# Mutating a minibinder against a Marinobacter protein

The target is a protein from an unclassified Marinobacter, annotated as an N-methyl-D-aspartate receptor NMDAR2C subunit. The sequence used here may be a single domain of it.

Target sequence: MLDLHYERWLALFPEAPKDLAANAYKRLRAHYAEPHRAYHNFQHIDACLRHLDSVRDQLTSFHVIEMAIWYHDVIYDTHKNDNEAQSANYAFETLAKLNISEENRNLVHKLIMATKHPSIPDSLEERYLLDIDLSILGTSSEIFDVYEKQIREEYQWVPEIIYKEGRSKVLQAFLDQPAIYHTEIFFRERETLARRNLERVIAEFDGGKFWSGG

Starting minibinder, 69 residues: MRRRRFTREELRRILEELEEFFEFLVERLEEDEDEDDDDDGAPSNFIAILARAFERLYDRFMRELERLQ

Predicted starting complex, target first:
């Protein structure tokens, strides 16, 4: 079977030694295969790449956004608060070894940093990347509930009463924005569903506060 | 009406769990400059949000335990 992910990866780096690009791909896939990643695994990256493909005609910096997608969650530890910065730094250093210009490495770094929420996107690239990253919010209630369970699994070390309080605050912050999505395509397709999902889950958390295992 | 009252034993158990969690949070909180944030808490740092949730709930449960003494 042809590995289309590997082929699109290699196409990003025509000026890199093929062995270096292949090894970087293997290391990247190993990060996304880490056992603690219930949501933030390669399935998330694949979904983001498919969304990027769907808006290709809207973009002139397609490959920069694609590199940012590949790397934006490469470092992921729920016990830390600097995952986006560590992922951005990882991308900057690895892309240098793959002969990507410093200008483009800085753009990728900035794009990854923008995925730390809340973020007010500035550029068109940031608007699409953030909307792609948050596309899961505007899905069916069944898909959204699986996502919330996966996030709970990644934060299993947090006591339930603390998790519900904190997660409600995070979800409410999205609702407090005038718009969750910053591009016309994602807003039209996903804004209403996302707001319904967030409101419903917040209400469930409020109804269950101070109950263990509930 | 939705909230139930905890027994003294339940409060002690909850507080013990929260105290074990607290040591971990203090290290994470210092990395995020949350001293500059007001009560709106920047949601870009979930660890800081969890730390504030801990502080509020811990104070509330300690007061409730003291009230039952």
């Amino acid at each position: 079977m042809l590995d289309l992910h590997y082929e699109r990866w290699l196409a990003l780096f025509p000026e890199a030694p093929k062995d270096l690009a292949a090894n970087a791909y293997k290391r990247l896939r190993a990060h996304y295969a880490e056992p603690h990643r219930a949501y933030h695994n390669f399935q998330h990256i694949d979904a983001c790449l498919r969304h990027l493909d769907s808006v290709r005609d809207q973009l002139t910096s397609f490959h920069v956004i694609e590199m940012a997608i590949w790397y934006h969650d490469v470092i992921y530890d729920t016990h830390k608060n600097d995952n986006e910065a560590q992922s951005a730094n990882y991308a900057f250093e690895t892309l240098a070894k793959l002969n990507i210009s410093e200008e483009n490495r800085n753009l990728v770094h900035k794009l990854i940093m923008a995925t730390k929420h809340p973020s007010i996107p500035d550029s068109l690239e940031e608007r699409y990347l953030l909307d792609i990253d948050l596309s899961i919010l505007g899905t069916s209630s069944e898909i959204f509930d699986v996502y919330e369970k996966q996030i709970r699994e990644e934060y299993q070390w947090v006591p339930e009463i603390i998790y519900k309080e904190g997660r409600s605050k995070v979800l409410q912050a999205f609702l407090d924005q005038p718009a969750i999505y910053h591009t016309e395509i994602f807003f039209r397709e996903r804004e209403t569903l996302a707001r319904r999902n967030l409101e419903r889950v917040i209400a469930e958390f409020d109804g269950g506060k101070f109950w263990s295992g509930g | 009406m939705r909230r139930r009252r905890f027994t003294r034993e339940e409060l002690r158990r909850i507080l013990e769990e929260l105290e074990e969690f607290f040591e971990f949070l203090v290290e994470r909180l210092e990395e995020d400059e949350d001293e500059d944030d007001d009560d709106d808490g920047a949601p870009s740092n979930f660890i800081a949000i969890l730390a504030r949730a801990f502080e509020r709930l811990y104070d509330r449960f300690m007061r409730e335990l003291e009230r039952l003494q």

The site on the target combines a largely nonpolar stretch (W157, V158, P159, I161 and I162), the helical surface that continues through E165, G166, K169 and V170, and a polar loop around H79. Target loops near H117 and F210 also border the binder, which makes most of its contacts through helices 1 and 3.

Each round compares a mutant with the reference, the best design so far. Every structure and every gain, loss or neutral effect described here is a computational estimate, not a measurement.

## Round 1: F21W and A53Y

Binder F21, in helix 1, rests against target W157, V158, P159 and I162, while A53, in helix 3, touches target E165. With both enlarged, predicted affinity decreases sharply, and the starting design remains the reference. The mutant has no reliable modelled placement. Tyrosine may be too bulky for the space alanine occupies, but the two effects cannot be separated.

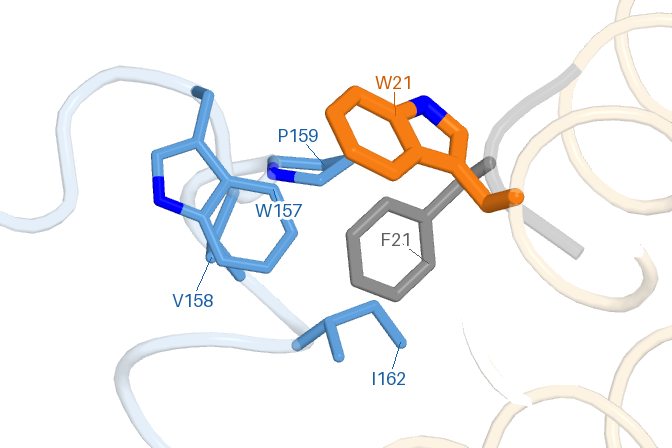
F21W beside target W157, V158, P159 and I162, with the old side chain gray, the new one orange and target residues blue. Throughout, dashed lines are the polar contacts of just the one model drawn; the discussion ignores those that don't recur across predictions.

## Round 2: R3N, S44F and F46L

Binder R3, in the N-terminal loop, touches target F210, and S44, in helix 2, grazes target K116 and H117. Binder F46, in helix 3, nestles among target Y155, Y163, G166, R167 and V170. The combination is computed to be strongly unfavorable and is dropped. No dependable pose emerges, though leucine plausibly fills the space around position 46 less well than a flat ring.

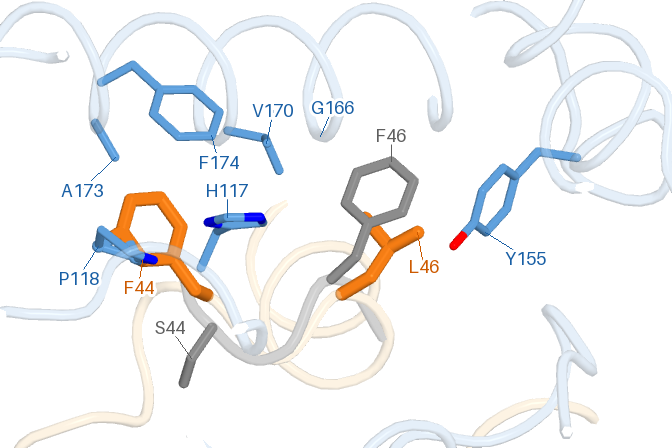
F46L and S44F with target H117, P118, Y155, G166, V170, A173 and F174.

## Round 3: M1F and F46L

F46L again removes the binder ring that lies against target Y155 and G166, now alongside a change to M1, which has no lasting target contact. Predicted affinity is much lower, and the reference stands. The pose is again uncertain. Suspicion falls on the shared F46L, although it is not tested alone.

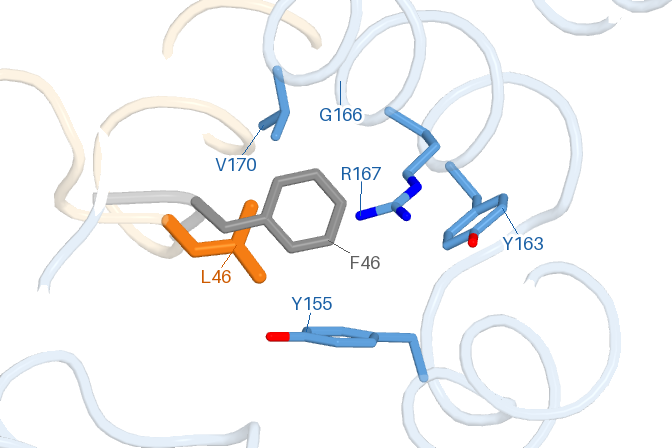
F46L among target Y155, Y163, G166, R167 and V170.

## Round 4: F21W, R28I and S44F

Binder F21 covers the target patch around W157 and P159, R28 in the same helix leans on target H79, and S44 only brushes target K116 and H117. Predicted affinity increases, and all three mutations enter the reference.

W21 keeps the old contacts and adds a hydrogen bond to the backbone of target W157, which tryptophan's ring NH allows and phenylalanine's ring does not. I28 touches target H79 and W157. F44 lies against target P118, V170 and A173, and its backbone hydrogen-bonds to that of H117. Broader nonpolar coverage probably contributes, but no single mutation can take the credit. Since W21 is acceptable here, A53Y becomes the likelier problem in round 1.

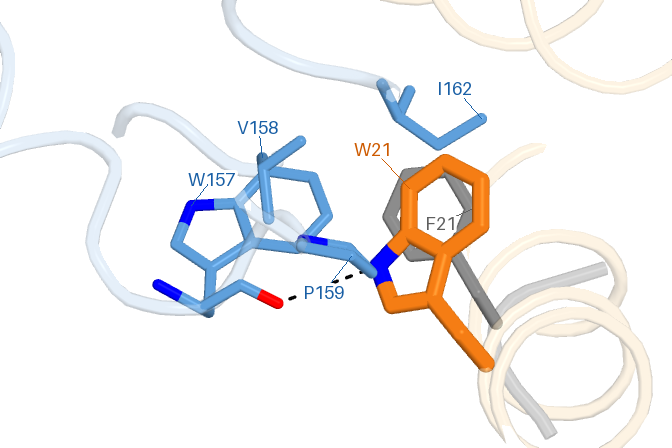
F21W next to target W157, V158, P159 and I162.

## Round 5: F24W and E35S

Binder F24, in helix 1, sits against target H79 and W157, and the binder's loop residue E35 just reaches target N81. Predicted affinity is essentially unchanged, so neither mutation is kept. W24 has the same partners as phenylalanine, and S35 has no consistent one. The larger ring apparently finds nothing more to cover.

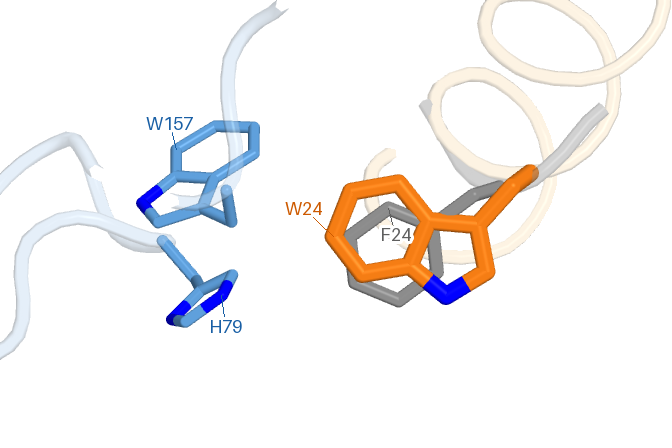
F24W beside target H79 and W157.

## Round 6: R4W

In the reference, binder loop residue R4 makes only glancing contact with target F210, W211 and S212. Tryptophan here is computed to be neutral and is not adopted. W4 does settle against target F210 and W211, but contact between potentially mobile chain ends may be worth little.

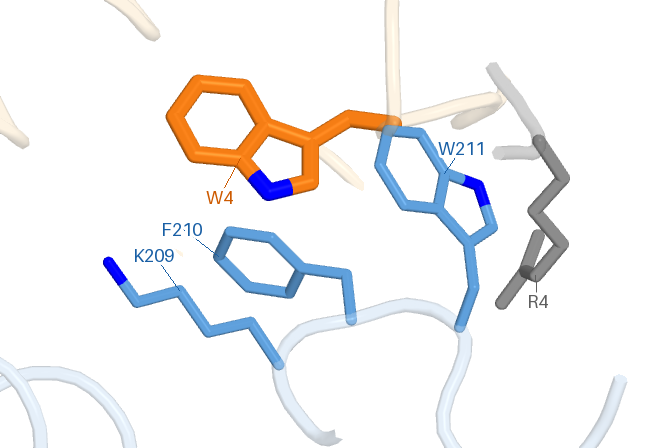
R4W near target K209, F210 and W211, with the old binder overlaid on the new pose.

## Round 7: I47H

Binder I47, in helix 3, touches target H79 and W157, where the polar loop meets the nonpolar patch. With histidine, predicted affinity is higher, and the mutant becomes the reference.

H47 retains those neighbors, reaches target K80 and N81, and hydrogen-bonds to the backbone of target T78. This mutation is made alone, so the gain belongs to it. The likely reason is that histidine can pack while also satisfying a backbone polar group, which isoleucine's side chain cannot do.

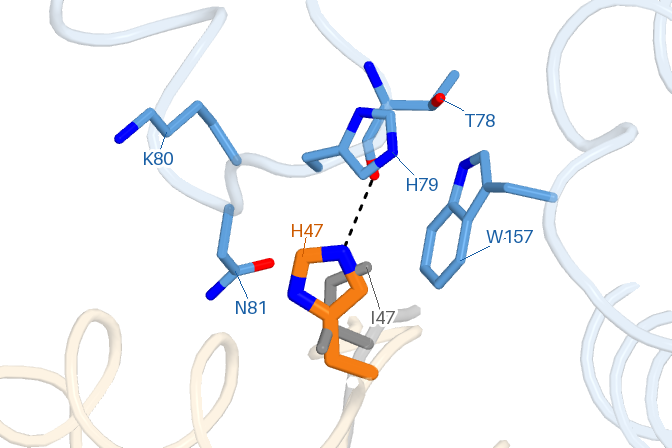
I47H with target T78, H79, K80, N81 and W157.

## Round 8: R3N and R60Y

Binder R3 now lies against target W211 and S212, which R60, in helix 3, only skims. Replacing both arginines is expected to hurt binding, and the pair is discarded. N3 loses regular contact, Y60 rests on target W211, and binder H47 slips off target W157. The new aromatic contact seemingly fails to offset the losses, though either mutation could be responsible.

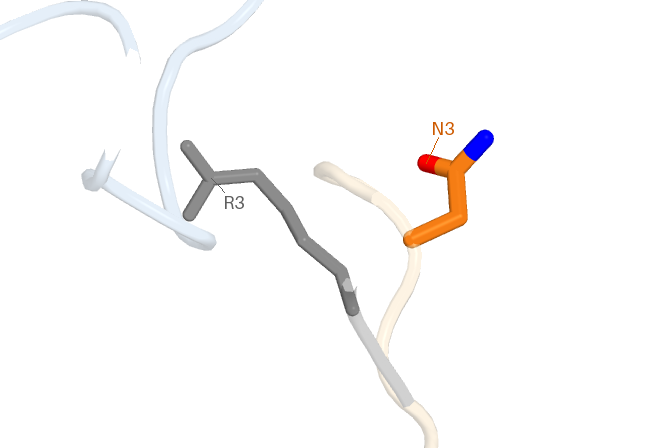
R3N, with the old binder overlaid on the new pose and no target residue near enough to draw.

## Round 9: F24S, E31W and F61I

In binder helix 1, F24 covers target H79 and W157, and E31 forms a salt bridge with target K80. F61, in helix 3, touches target I161. Predicted affinity decreases, leaving the reference in place.

Neither S24 nor W31 holds a target contact, while I61 shifts to target F210 and W211. Losing the ring at 24 and the salt bridge together is a plausible cause, but their shares are unknown.

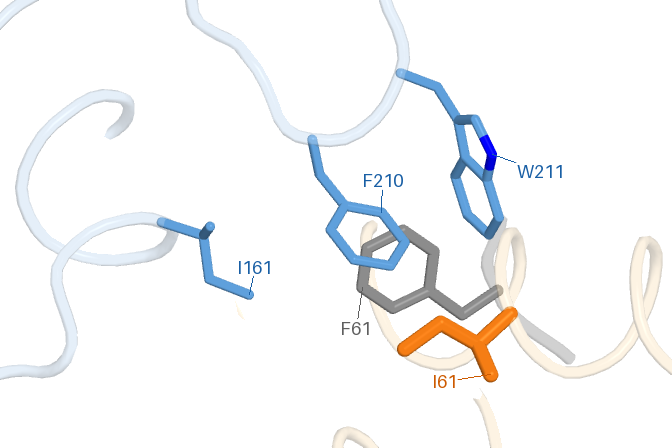
F61I with target I161, F210 and W211.

## Round 10: R60W

Binder R60, at the fringe of target W211 and S212, now changes alone. The mutation is computed to be highly unfavorable, so arginine stays. No trustworthy pose results, and arginine's faint contacts do not explain so large an effect. Together with round 8, this suggests that the position suits a flexible, charged side chain better than an aromatic one.

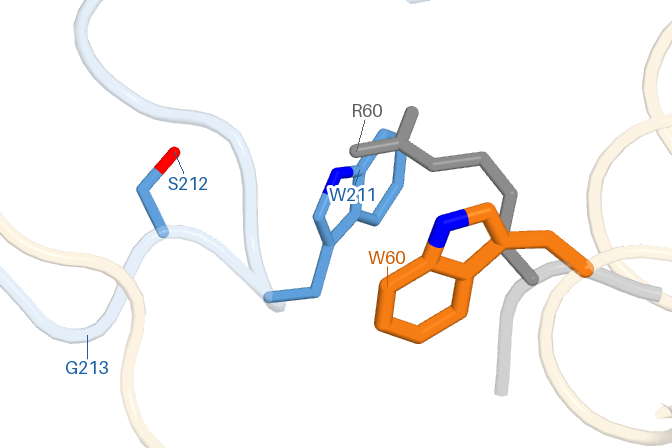
R60W near target W211, S212 and G213.

## Round 11: E31Q

This mutation removes the charge from binder E31, the salt-bridge partner of target K80, while preserving its size. Predicted affinity holds about level, and the reference keeps glutamate. Q31 only grazes K80, so the bridge appears to contribute little, as is common for ion pairs exposed to water. That makes charge loss a less likely explanation for round 9.

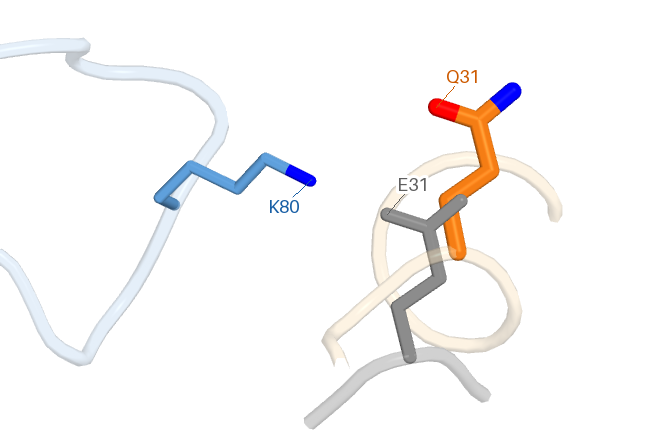
E31Q beside target K80.

## Round 12: R3V, F6M and L57R

In the binder's N-terminal loop, R3 touches target W211 and S212, and F6 touches target F210 and W211. L57, in helix 3, sits on target I161 and I162. Predicted affinity decreases steeply, and none of the mutations is retained. The mutant cannot be placed with confidence. A charge forced against two isoleucines is the most obvious suspect, although L57R is not isolated.

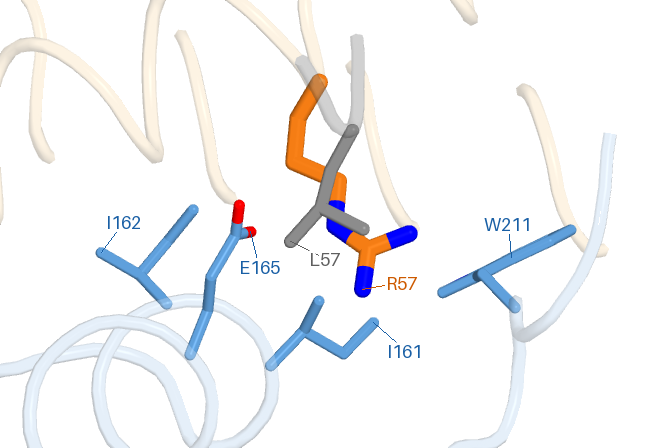
L57R with target I161, I162, E165 and W211.

## Round 13: F6Y

Tyrosine adds a hydroxyl to binder F6, the loop residue resting on target F210 and W211. The computed effect is neutral, and F6 stays. Y6 has no persistent target contact, which suggests that this part of the interface is dispensable.

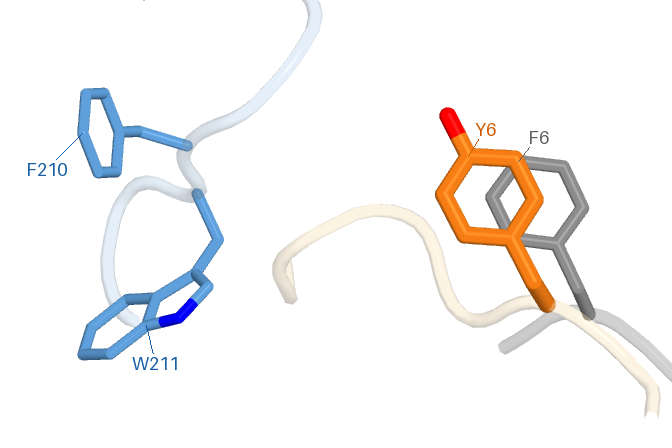
F6Y near target F210 and W211.

## Round 14: G41A and P43R

Binder G41 and P43 lie in helix 2, and neither consistently touches the target in the reference. The pair is computed to be favorable, and both mutations are carried forward.

A41 lightly touches target H117 and P118, and R43 just reaches target A173 and D176. Elsewhere, binder E33 gains a backbone hydrogen bond to target N81 while coming against the like-charged D82, and binder H47 leaves target W157. These mixed changes do not clearly explain the gain. Replacing glycine and proline, both often poor helix formers, may steady the segment that carries F44.

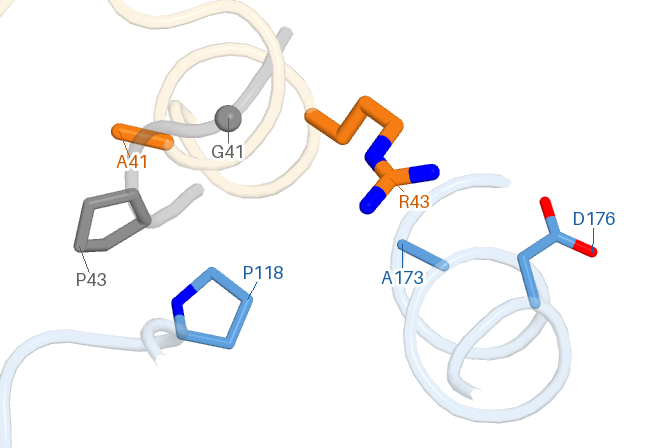
P43R and G41A near target P118, A173 and D176, with the old binder overlaid on the new pose.

## Round 15: L29N

Binder L29, in helix 1, has no regular partner on the target. Predicted affinity is lower with asparagine, so leucine remains. N29 hydrogen-bonds to target N81, but binder D32 loses its contact with N81, E33 loses its hydrogen bond there, and E31 loses its bridge to target K80. The new bond appears to displace existing interactions, and asparagine may also weaken the helix.

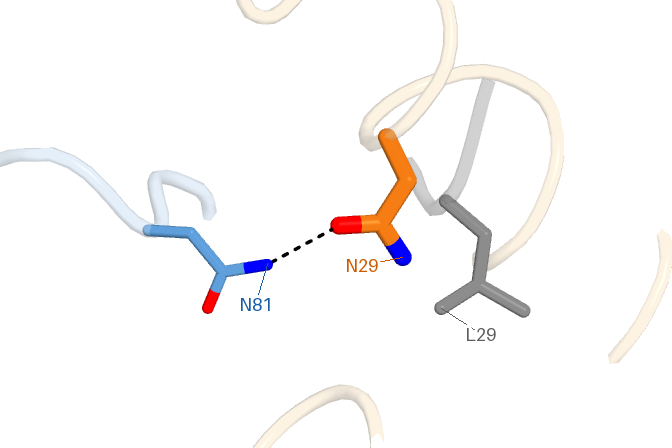
L29N beside target N81.

## Round 16: R3N and L57F

Binder R3 has no stable target contact in this reference, whereas L57 still sits on target I161 and I162. These mutations are expected to hurt binding considerably and are rejected.

N3 makes no lasting contact either. F57 keeps both isoleucines and adds target F210 and W211, but binder L18 leaves target I162, W21 loses its hydrogen bond to target W157, and E31 loses its salt bridge. The bulkier ring may push helix 1 out of position, though a role for R3N cannot be excluded.

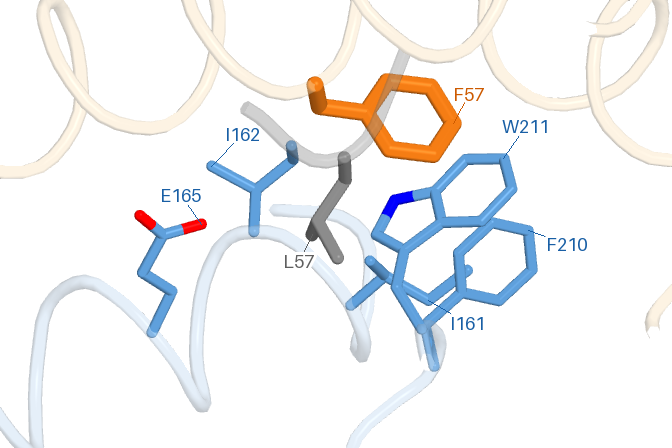
L57F with target I161, I162, E165, F210 and W211.

## Round 17: M1F and N45D

Neither binder M1, at the chain's start, nor N45, between helices 2 and 3, steadily contacts the target in the reference. Predicted affinity is far lower for the mutant, and the reference is retained.

F1 brushes target G207 and D45 brushes target N81, while binder E33 loses its contacts with target N81 and D82. Extra negative charge near the loop carrying D82 could be unwelcome, but the contacts do not fully account for the drop.

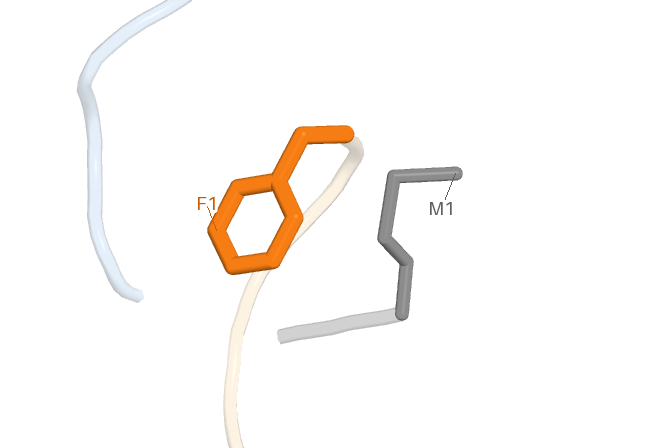
M1F, with the old binder overlaid on the new pose and no target residue close enough to show.

## The resulting design: F21W, R28I, G41A, P43R, S44F and I47H

The best design is the round 14 mutant, which includes the mutations from rounds 4 and 7. Its predicted affinity is much higher than that of the starting design, and its interface is modelled with confidence.

Final sequence: MRRRRFTREELRRILEELEEWFEFLVEILEEDEDEDDDDDAARFNFHAILARAFERLYDRFMRELERLQ

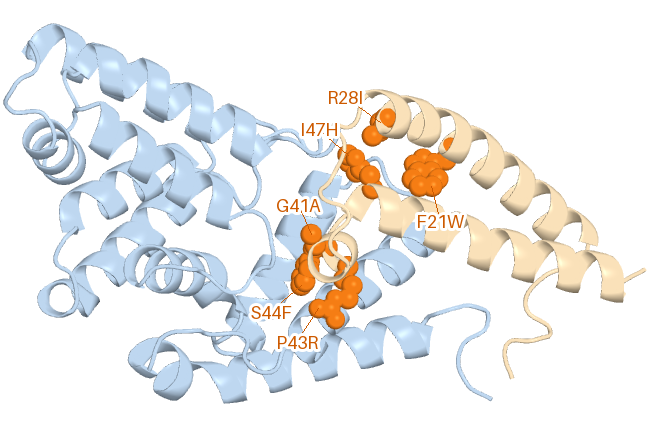
The whole final complex, with the target pale blue, the binder pale orange and side chains that differ from the start as orange spheres.

## What this target wants from a binder

The predictions favor a closely fitted nonpolar core with hydrogen bonds to the target's backbone at its edges. On binder helix 1, that means aromatic rings at 21 and 24 and aliphatic side chains at 18, 25 and 28, covering the target from W157 to I162, along with H79. On helix 3, they favor phenylalanine at 46 against target Y155, Y163, G166 and V170, and leucine at 57 against target I161 and I162.

Histidine at binder position 47, bonded to the backbone of target T78, is the only gain traced to a single mutation. Binder W21, I28 and F44 are favored as a group, with F44 extending the interface toward target P118 and A173. Binder A41 and R43 are favored as a pair, possibly for their effect on the helix.

The predictions argue directly against tryptophan at binder position 60 and asparagine at 29. With less certainty, because the mutations come in combinations, they discourage shrinking 24 or 46, enlarging 53, placing charge or extra bulk at 57, and making 45 acidic. Added contact with target F210 and W211 brings no predicted benefit, so a new contact is best judged by whether the core interactions survive it.